Reshaping a nanobody against an S4 domain protein

The target is an RNA-binding S4 domain-containing protein from Hyphomicrobiales.

Target sequence: MPGTPPPPAGAEPARQRLDKWLWFTRVVKTRSLAARLVTEGHVRVNSVRVETASKAVKPGDVVTVALERHVRVLKVLAGGERRGPAPEAQTLYEDLAPRPSPSAGADAESDADEADG

Starting nanobody, numbered sequentially along the chain: QVQLVESGGGSVQAGGSLRLSCAASGYTSRVIIMGWFRQAPGKEREGVAALVLIDDITYYADSVKGRFTVSLDNAKNTVYLQMNSLKPEDTALYYCAAARGSDVRLDEPSEYDYWGQGTQVTVSA

The two are predicted to dock like this:
Amino acid sequence: MPGTPPPPAGAEPARQRLDKWLWFTRVVKTRSLAARLVTEGHVRVNSVRVETASKAVKPGDVVTVALERHVRVLKVLAGGERRGPAPEAQTLYEDLAPRPSPSAGADAESDADEADG
Amino acid sequence: QVQLVESGGGSVQAGGSLRLSCAASGYTSRVIIMGWFRQAPGKEREGVAALVLIDDITYYADSVKGRFTVSLDNAKNTVYLQMNSLKPEDTALYYCAAARGSDVRLDEPSEYDYWGQGTQVTVSA
Repeated sequence: MPGTPPPPAGAEPARQRLDKWLWFTRVVKTRSLAARLVTEGHVRVNSVRVETASKAVKPGDVVTVALERHVRVLKVLAGGERRGPAPEAQTLYEDLAPRPSPSAGADAESDADEADG
Repeated sequence: QVQLVESGGGSVQAGGSLRLSCAASGYTSRVIIMGWFRQAPGKEREGVAALVLIDDITYYADSVKGRFTVSLDNAKNTVYLQMNSLKPEDTALYYCAAARGSDVRLDEPSEYDYWGQGTQVTVSA
């Protein structure tokens, strides 16, 4: 009768290897490229450069991937279970600084604390 | 509405130094990237340097690497461009720009949402 219980509320957040996470989020095409970007110093977690591909990330961490002329900044929401399609991958992170929607007329985007008309 | 004001431009002889400042004001809480661009007469605006504000990642154009340094004074919402070993080819109108996006090509002007009016840098031979 004992099933596998769900994790209790307030349990330590699930952790996931940085190289897997970058691959599951579709930030990079392959896991080996993800590992190489980390070991070559292109990735920071919470503003600290990480050179160990197995470094664990957890919900709330901020991951920055910096290539020569391109940067991505992602807040970790969850670890993934597979490299799924883009909508599934997008559930694993939050865009830290989203741009306003170009079609937002009278219903312009807002954050409650920083809303502007 | 973010306002950017550049200062520190001027004239200097080749080999000299200048420090440009870009003070940001207004609704800045979603700005996480600031960049410096320049435009010489008859040329397209080109990326010079950029800084990711939250984790101090920097970008430099190849033509300025080792000579220019971008930095942040968070308390003053001000980004600096220290320009050393200046050359006549560095003569241009220098612009500060800011981006809200979290997926940004740092040297691409169309990726930046807010722009200053520019400050002139002139380097004489």

Every structure and effect described here comes from computer prediction, and none has been confirmed by experiment.

What happens if we swap the binder's I to V at position 57 and D to Y at position 103? I57 rests against target R44, T64 and A66, while D103 hydrogen-bonds to target H70 and forms a salt bridge with R72.

Result: A large predicted loss, with no reliable binding arrangement. Losing the salt bridge may matter in this setting, but the two effects cannot be separated. The starting design remains the current lead.

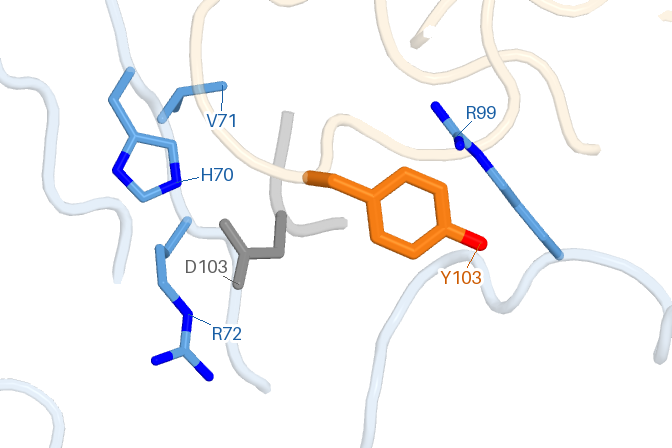
Binder D to Y at position 103 on the earlier pose, with the old side chain gray, the new one orange, and target residues, including H70 and R72, blue. Each close-up shows one of several predicted models, with close polar atoms joined by dashes; some don't hold up in repeat predictions, and the text doesn't count them.

What if D to Y at position 103 comes instead with D to S at 55, R to Q at 100 and E to D at 111? Binder D55 hydrogen-bonds to target R44 and T64, R100 touches target P100, and the backbone of E111 bonds to target R99.

Result: Predicted binding is far weaker, and the binder cannot be placed with confidence. Both steps share Y103, but neither tests it alone.

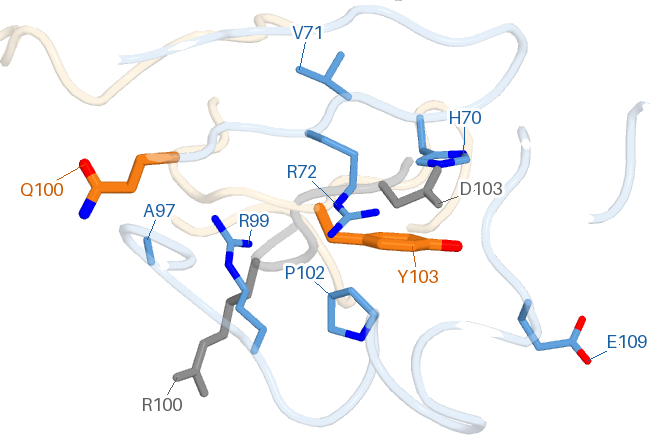
Binder D to Y at position 103 and R to Q at 100, near target H70, R72 and R99.

How about D to L at position 55, S to G at 102 and L to W at 106? Binder D55 lies against target R44, S47 and T64. S102 hydrogen-bonds to target D95 and pairs backbones with V73, while L106 pairs backbones with target R69 and touches V71.

Result: The predicted effect is positive, and this becomes the current lead. The binder shifts, with L55 spreading across target H42, V43, R44, T64 and V65. G102 and W106 keep their backbone bonds, though the bond to target D95 goes. Leucine may suit the nonpolar parts of that patch and glycine may allow a close approach, but the credit belongs to the set.

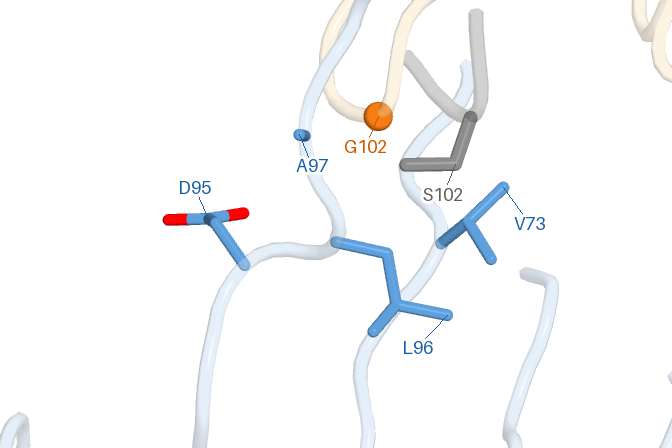
Binder S to G at position 102, beside target V73 and D95.

What follows from Y to N at position 27, W to E at 106 and D to V at 113? In the current lead, only W106 of these has a steady partner, target R69.

Result: The predicted effect is strongly negative, leaving no dependable pose. Glutamate might seem a natural match for arginine, but a broad surface for R69 to lie against may matter more.

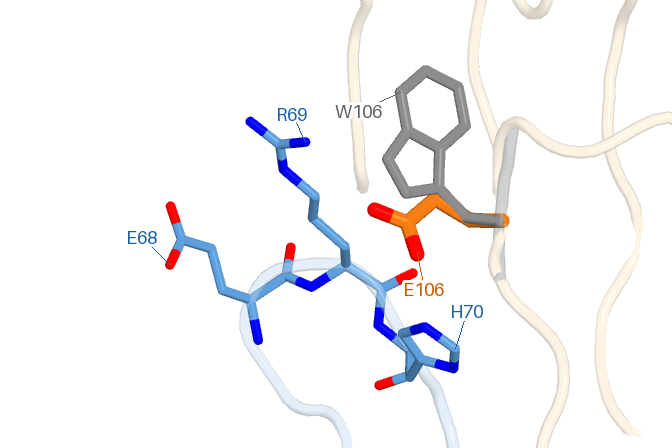
Binder W to E at position 106, overlaid on the earlier pose near target E68 and R69.

Suppose we combine R to S at position 30, L to S at 55, G to S at 102 and D to Y at 103? Binder R30 has no lasting contact, L55 covers the patch around target V43, G102 bonds to target V73, and D103 holds target H70 and R72.

Result: Predicted binding weakens sharply, and no clear pose emerges. Serine probably covers too little of leucine's patch, though any of the swaps could contribute.

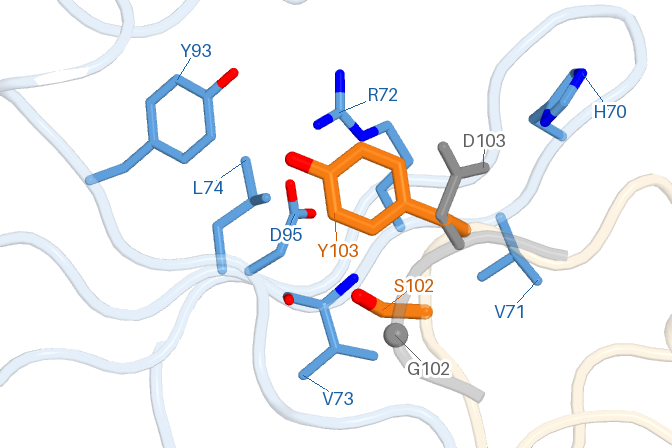
Binder D to Y at position 103 and G to S at 102, on the earlier pose beside target H70 to V73.

What would you expect from Y to M at position 27 and Y to Q at 59? Binder Y27 lacks a regular partner, whereas Y59 hydrogen-bonds to the target backbone at L67 and H70 and leans on E68 and R69.

Result: A large predicted loss, without a trustworthy placement. Position 59 is the likelier cause, since glutamine can hydrogen-bond but lacks tyrosine's ring and reach.

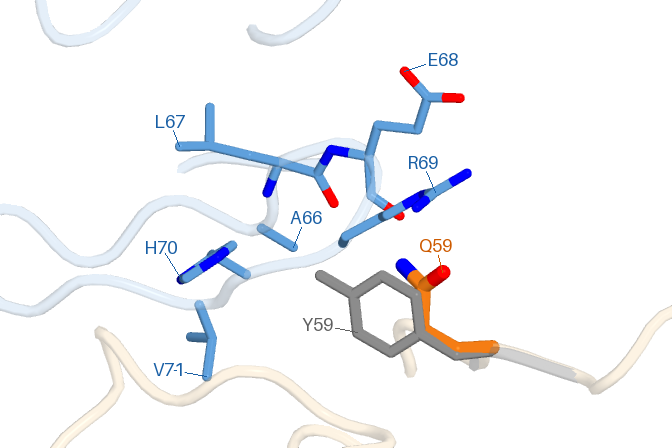
Binder Y to Q at position 59, on the earlier pose beside target L67 to H70.

And R to E at position 30, L to M at 55, G to L at 102 and D to S at 113? Binder R30 and D113 hold nothing steadily, L55 sits over target H42 to R44, T64 and V65, and G102 pairs with target V73.

Result: Predicted binding is weaker. In a shifted pose, M55 bonds through its backbone to target R44 and touches T64, while L102 only grazes the target and loses the backbone bond. Binder I32 and V52 part from target V73 and V71, despite new contacts for Y59 and W106. Bulk at 102 may push the loop off the target strand.

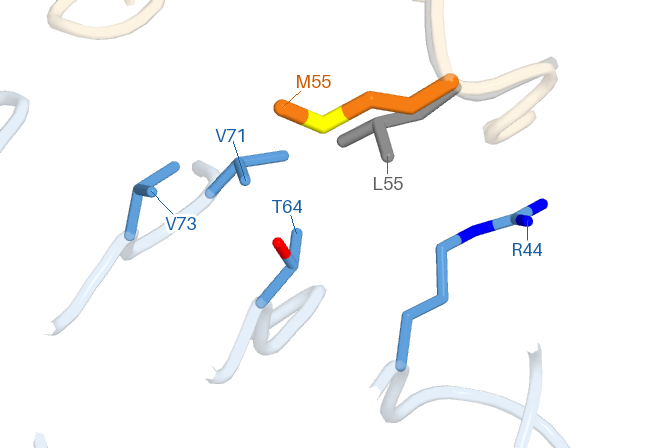
Binder L to M at position 55 near target R44 and T64, with the old binder overlaid on the new pose.

Where do R to K at position 30, I to L at 57, Y to V at 59 and G to N at 102 take us? Binder R30 is unengaged, I57 touches target H42 and A66, Y59 grips target L67 to H70, and G102 bonds to target V73.

Result: The predicted loss is large and the pose uncertain. Valine cannot make tyrosine's side-chain hydrogen bonds, and asparagine may crowd the strand.

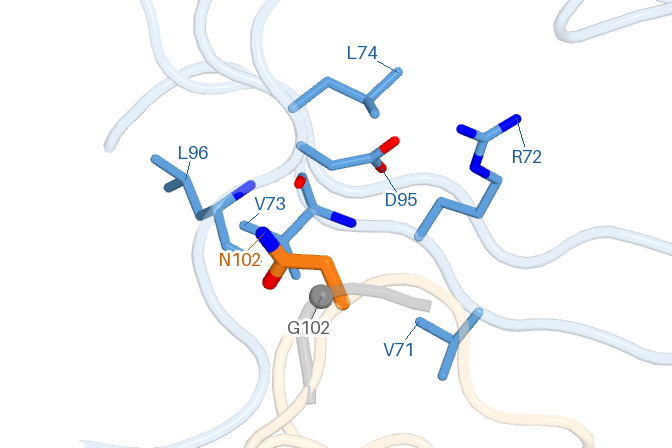
Binder G to N at position 102, on the earlier pose near target V73 and L96.

What about I to Y at position 54 and L to F at 55? Both old residues contact target R44 and T64. I54 also bonds to R44 through its backbone, and L55 reaches target H42, V43 and V65.

Result: Far weaker predicted binding, with no settled arrangement. Adjacent aromatic rings may be too bulky for this surface.

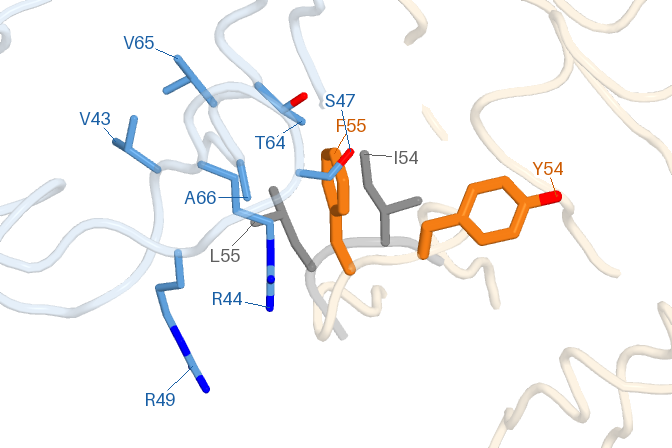
Binder L to F at position 55 and I to Y at 54, near target R44 and T64.

How does the design respond to G to T at position 102, V to L at 104 and W to L at 106? These binder residues pair backbones with target V73, V71 and R69, respectively.

Result: A strongly negative predicted effect, and no credible pose. Backbone bonds need the side chains to fit too, so extra bulk at 102 or 104 plausibly disturbs the pairing.

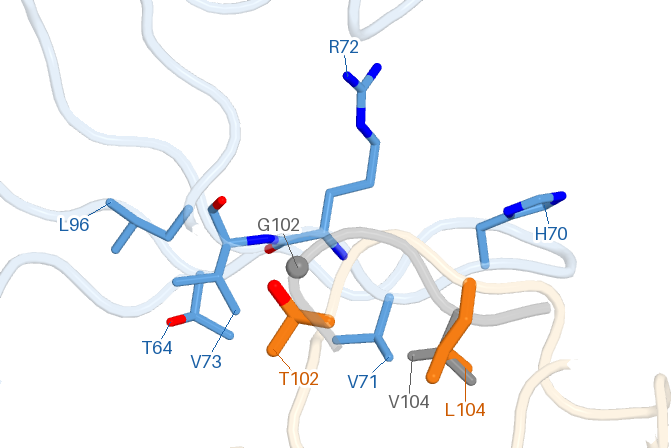
Binder G to T at position 102 and V to L at 104, on the earlier pose along target V71 to V73.

What of I to V at position 57 with E to D at 111? Binder I57 touches target H42 and A66, and E111 now has no consistent contact.

Result: A predicted gain, so both swaps enter the current lead. V57 keeps the same partners and D111 gains none, so the contacts do not explain the improvement.

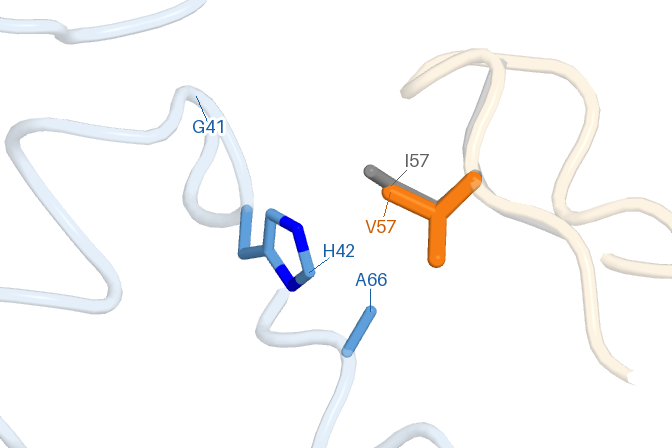
Binder I to V at position 57, beside target H42 and A66.

What happens with I to T at position 54, D to G at 56, D to Y at 103 and E to R at 108? Binder I54 rests on target R44 and T64, D103 bonds to target H70 and R72, and D56 and E108 lack stable partners.

Result: Predicted binding is stronger, and all four swaps carry forward. Y103 lies against target H70 and R72, T54 keeps target R44, and R108 just brushes target D107. Binder D111 and D113 now bond to target R99, while binder R105 leaves target H70 and sits near the like charge of R69. Ring packing may compensate for the lost salt bridge. Since Y103 also appears in earlier losses, its value seems to depend on its surroundings.

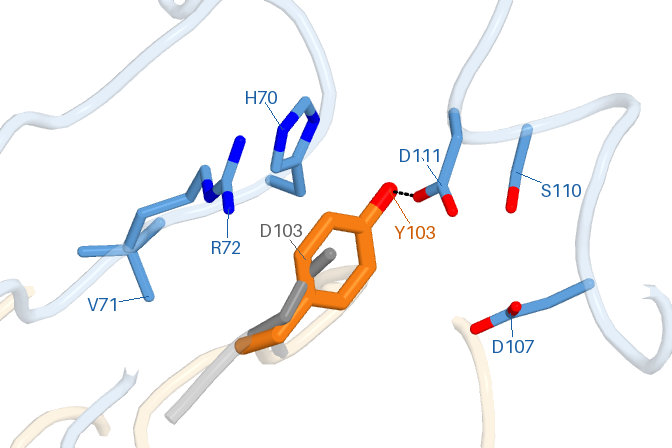
Binder D to Y at position 103 near target H70 and R72, with the old binder overlaid on the new pose.

How do L to Q at position 55 and R to Y at 105 compare? Binder L55 now contacts target H42, V43, R44 and R49, with a backbone bond to R49, and R105 lies against target R69.

Result: A large predicted loss. Y105 removes the charge clash, touches target R69 and H70, and hydrogen-bonds to target D111, but Q55 reaches only target H42 and T64. The loss of leucine's contacts probably outweighs those additions.

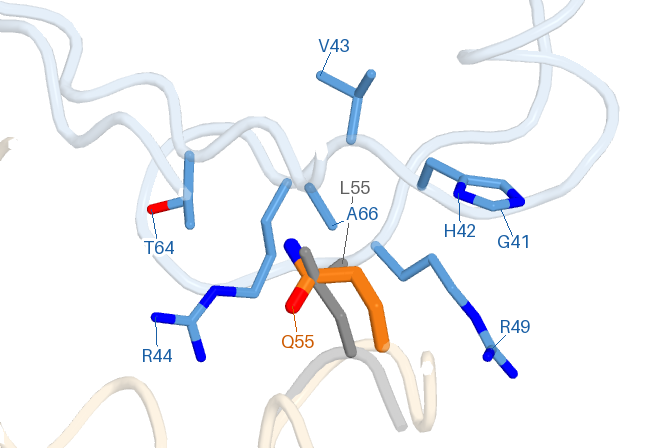
Binder L to Q at position 55, among target H42, R44, R49 and T64.

Suppose we take I to Y at position 32, L to S at 55, G to S at 102 and Y to D at 103? Binder I32 touches target V71 and V73, L55 fills its patch, G102 pairs with target V73 and L96, and Y103 covers target H70 and R72.

Result: Predicted binding falls steeply, with no reliable placement. Two swaps restore starting residues, but disturbing so many contacts together is probably too much.

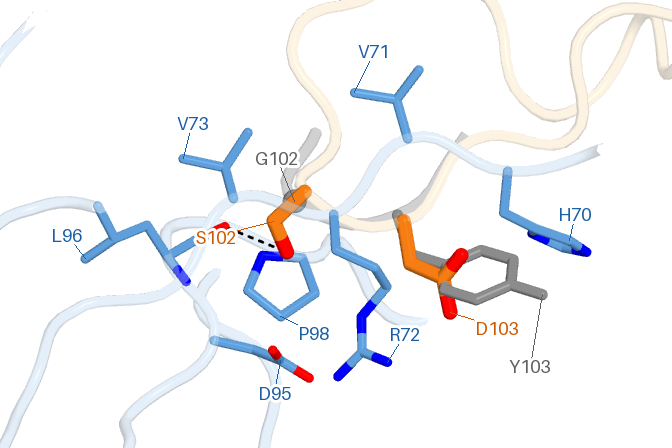
Binder G to S at position 102 and Y to D at 103, near target H70, R72 and V73.

What comes of L to E at position 55, Y to P at 59 and G to E at 101? Binder L55 covers the patch around target V43, Y59 holds target L67 to H70, and G101 skims target V73, L96, A97 and R99.

Result: The predicted effect is heavily negative and the pose unresolved. Proline removes tyrosine's ring and hydroxyl, and the glutamates may force charge into snug spaces.

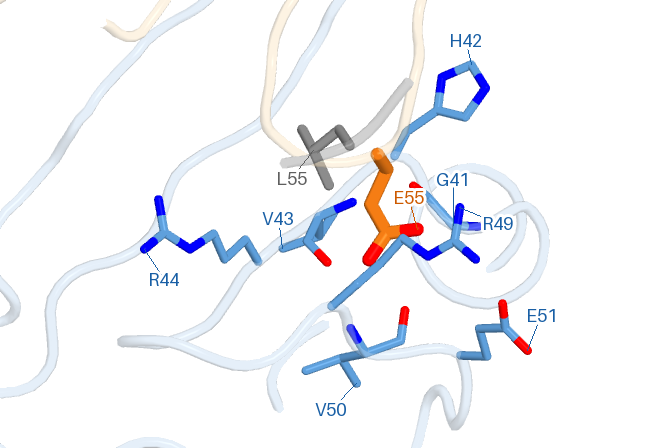
Binder L to E at position 55, on the earlier pose near target H42, R44 and R49.

And L to P at position 55 with Y to W at 59? Binder L55 spans target H42 to R44 and R49, while Y59 bonds to the target backbone at L67 and H70.

Result: Much weaker predicted binding. W59 still engages the target backbone, at L67 and E68, but P55 keeps only target H42, making position 55 the likelier cause.

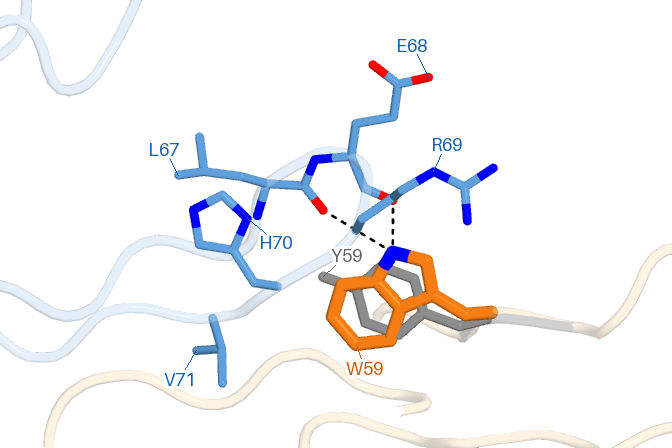
Binder Y to W at position 59 near target L67 to H70, with the old binder overlaid on the new pose.

What do I to F at position 32, L to F at 55 and R to K at 105 do? Binder I32 meets target V71 and V73, L55 the patch around target V43, and R105 target R69.

Result: A large predicted loss, with no convincing pose. The swaps preserve nonpolar character or charge, which suggests that shape matters too.

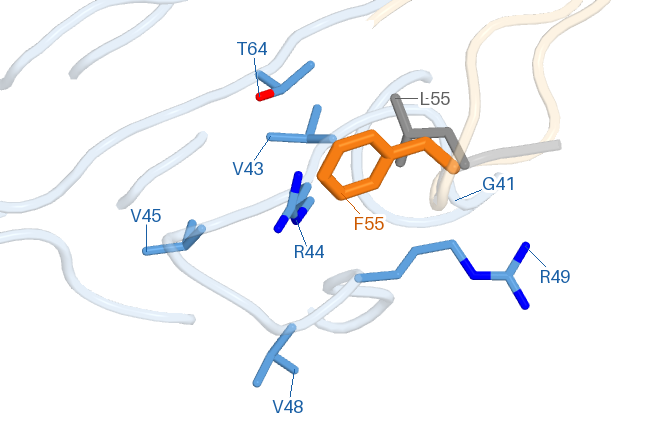
Binder L to F at position 55, on the earlier pose near target V43, R44 and R49.

The best design overall comes from the twelfth step, with a confidently modelled interface and far stronger predicted binding than the start. It carries T54, L55, G56, V57, G102, Y103, W106, R108 and D111.

Final sequence: QVQLVESGGGSVQAGGSLRLSCAASGYTSRVIIMGWFRQAPGKEREGVAALVLTLGVTYYADSVKGRFTVSLDNAKNTVYLQMNSLKPEDTALYYCAAARGGYVRWDRPSDYDYWGQGTQVTVSA

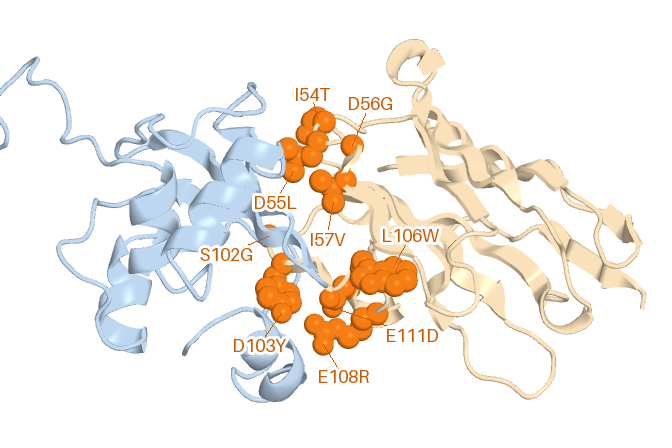
The whole final complex, with the target pale blue, the binder pale orange, and side chains that differ from the start as orange spheres.

So what does this target want? Every step combines swaps, so preferences at single positions are inferences. The predictions favor a binder CDR3 loop whose backbone pairs with target V73, V71 and R69, using glycine at 102, compact valine at 104 and broad tryptophan at 106. Binder Y103 suits target H70 and R72 in the final setting, while acidic binder residues at 107 and 113 form salt bridges with target R69 and R99.

Elsewhere they favor leucine at 55 against target H42 to R44 and R49, tyrosine at 59 to bond with the target backbone, and modest aliphatic side chains at 32, 33 and 52 around target V71 and at 57 beside target A66. They disfavor designs with polar residues, proline or phenylalanine at 55, aromatic rings at 32, added bulk at 102, or a replacement for Y59. Context matters as well: V57 and Y103 together give a large predicted loss in the starting design, yet both belong to the best one.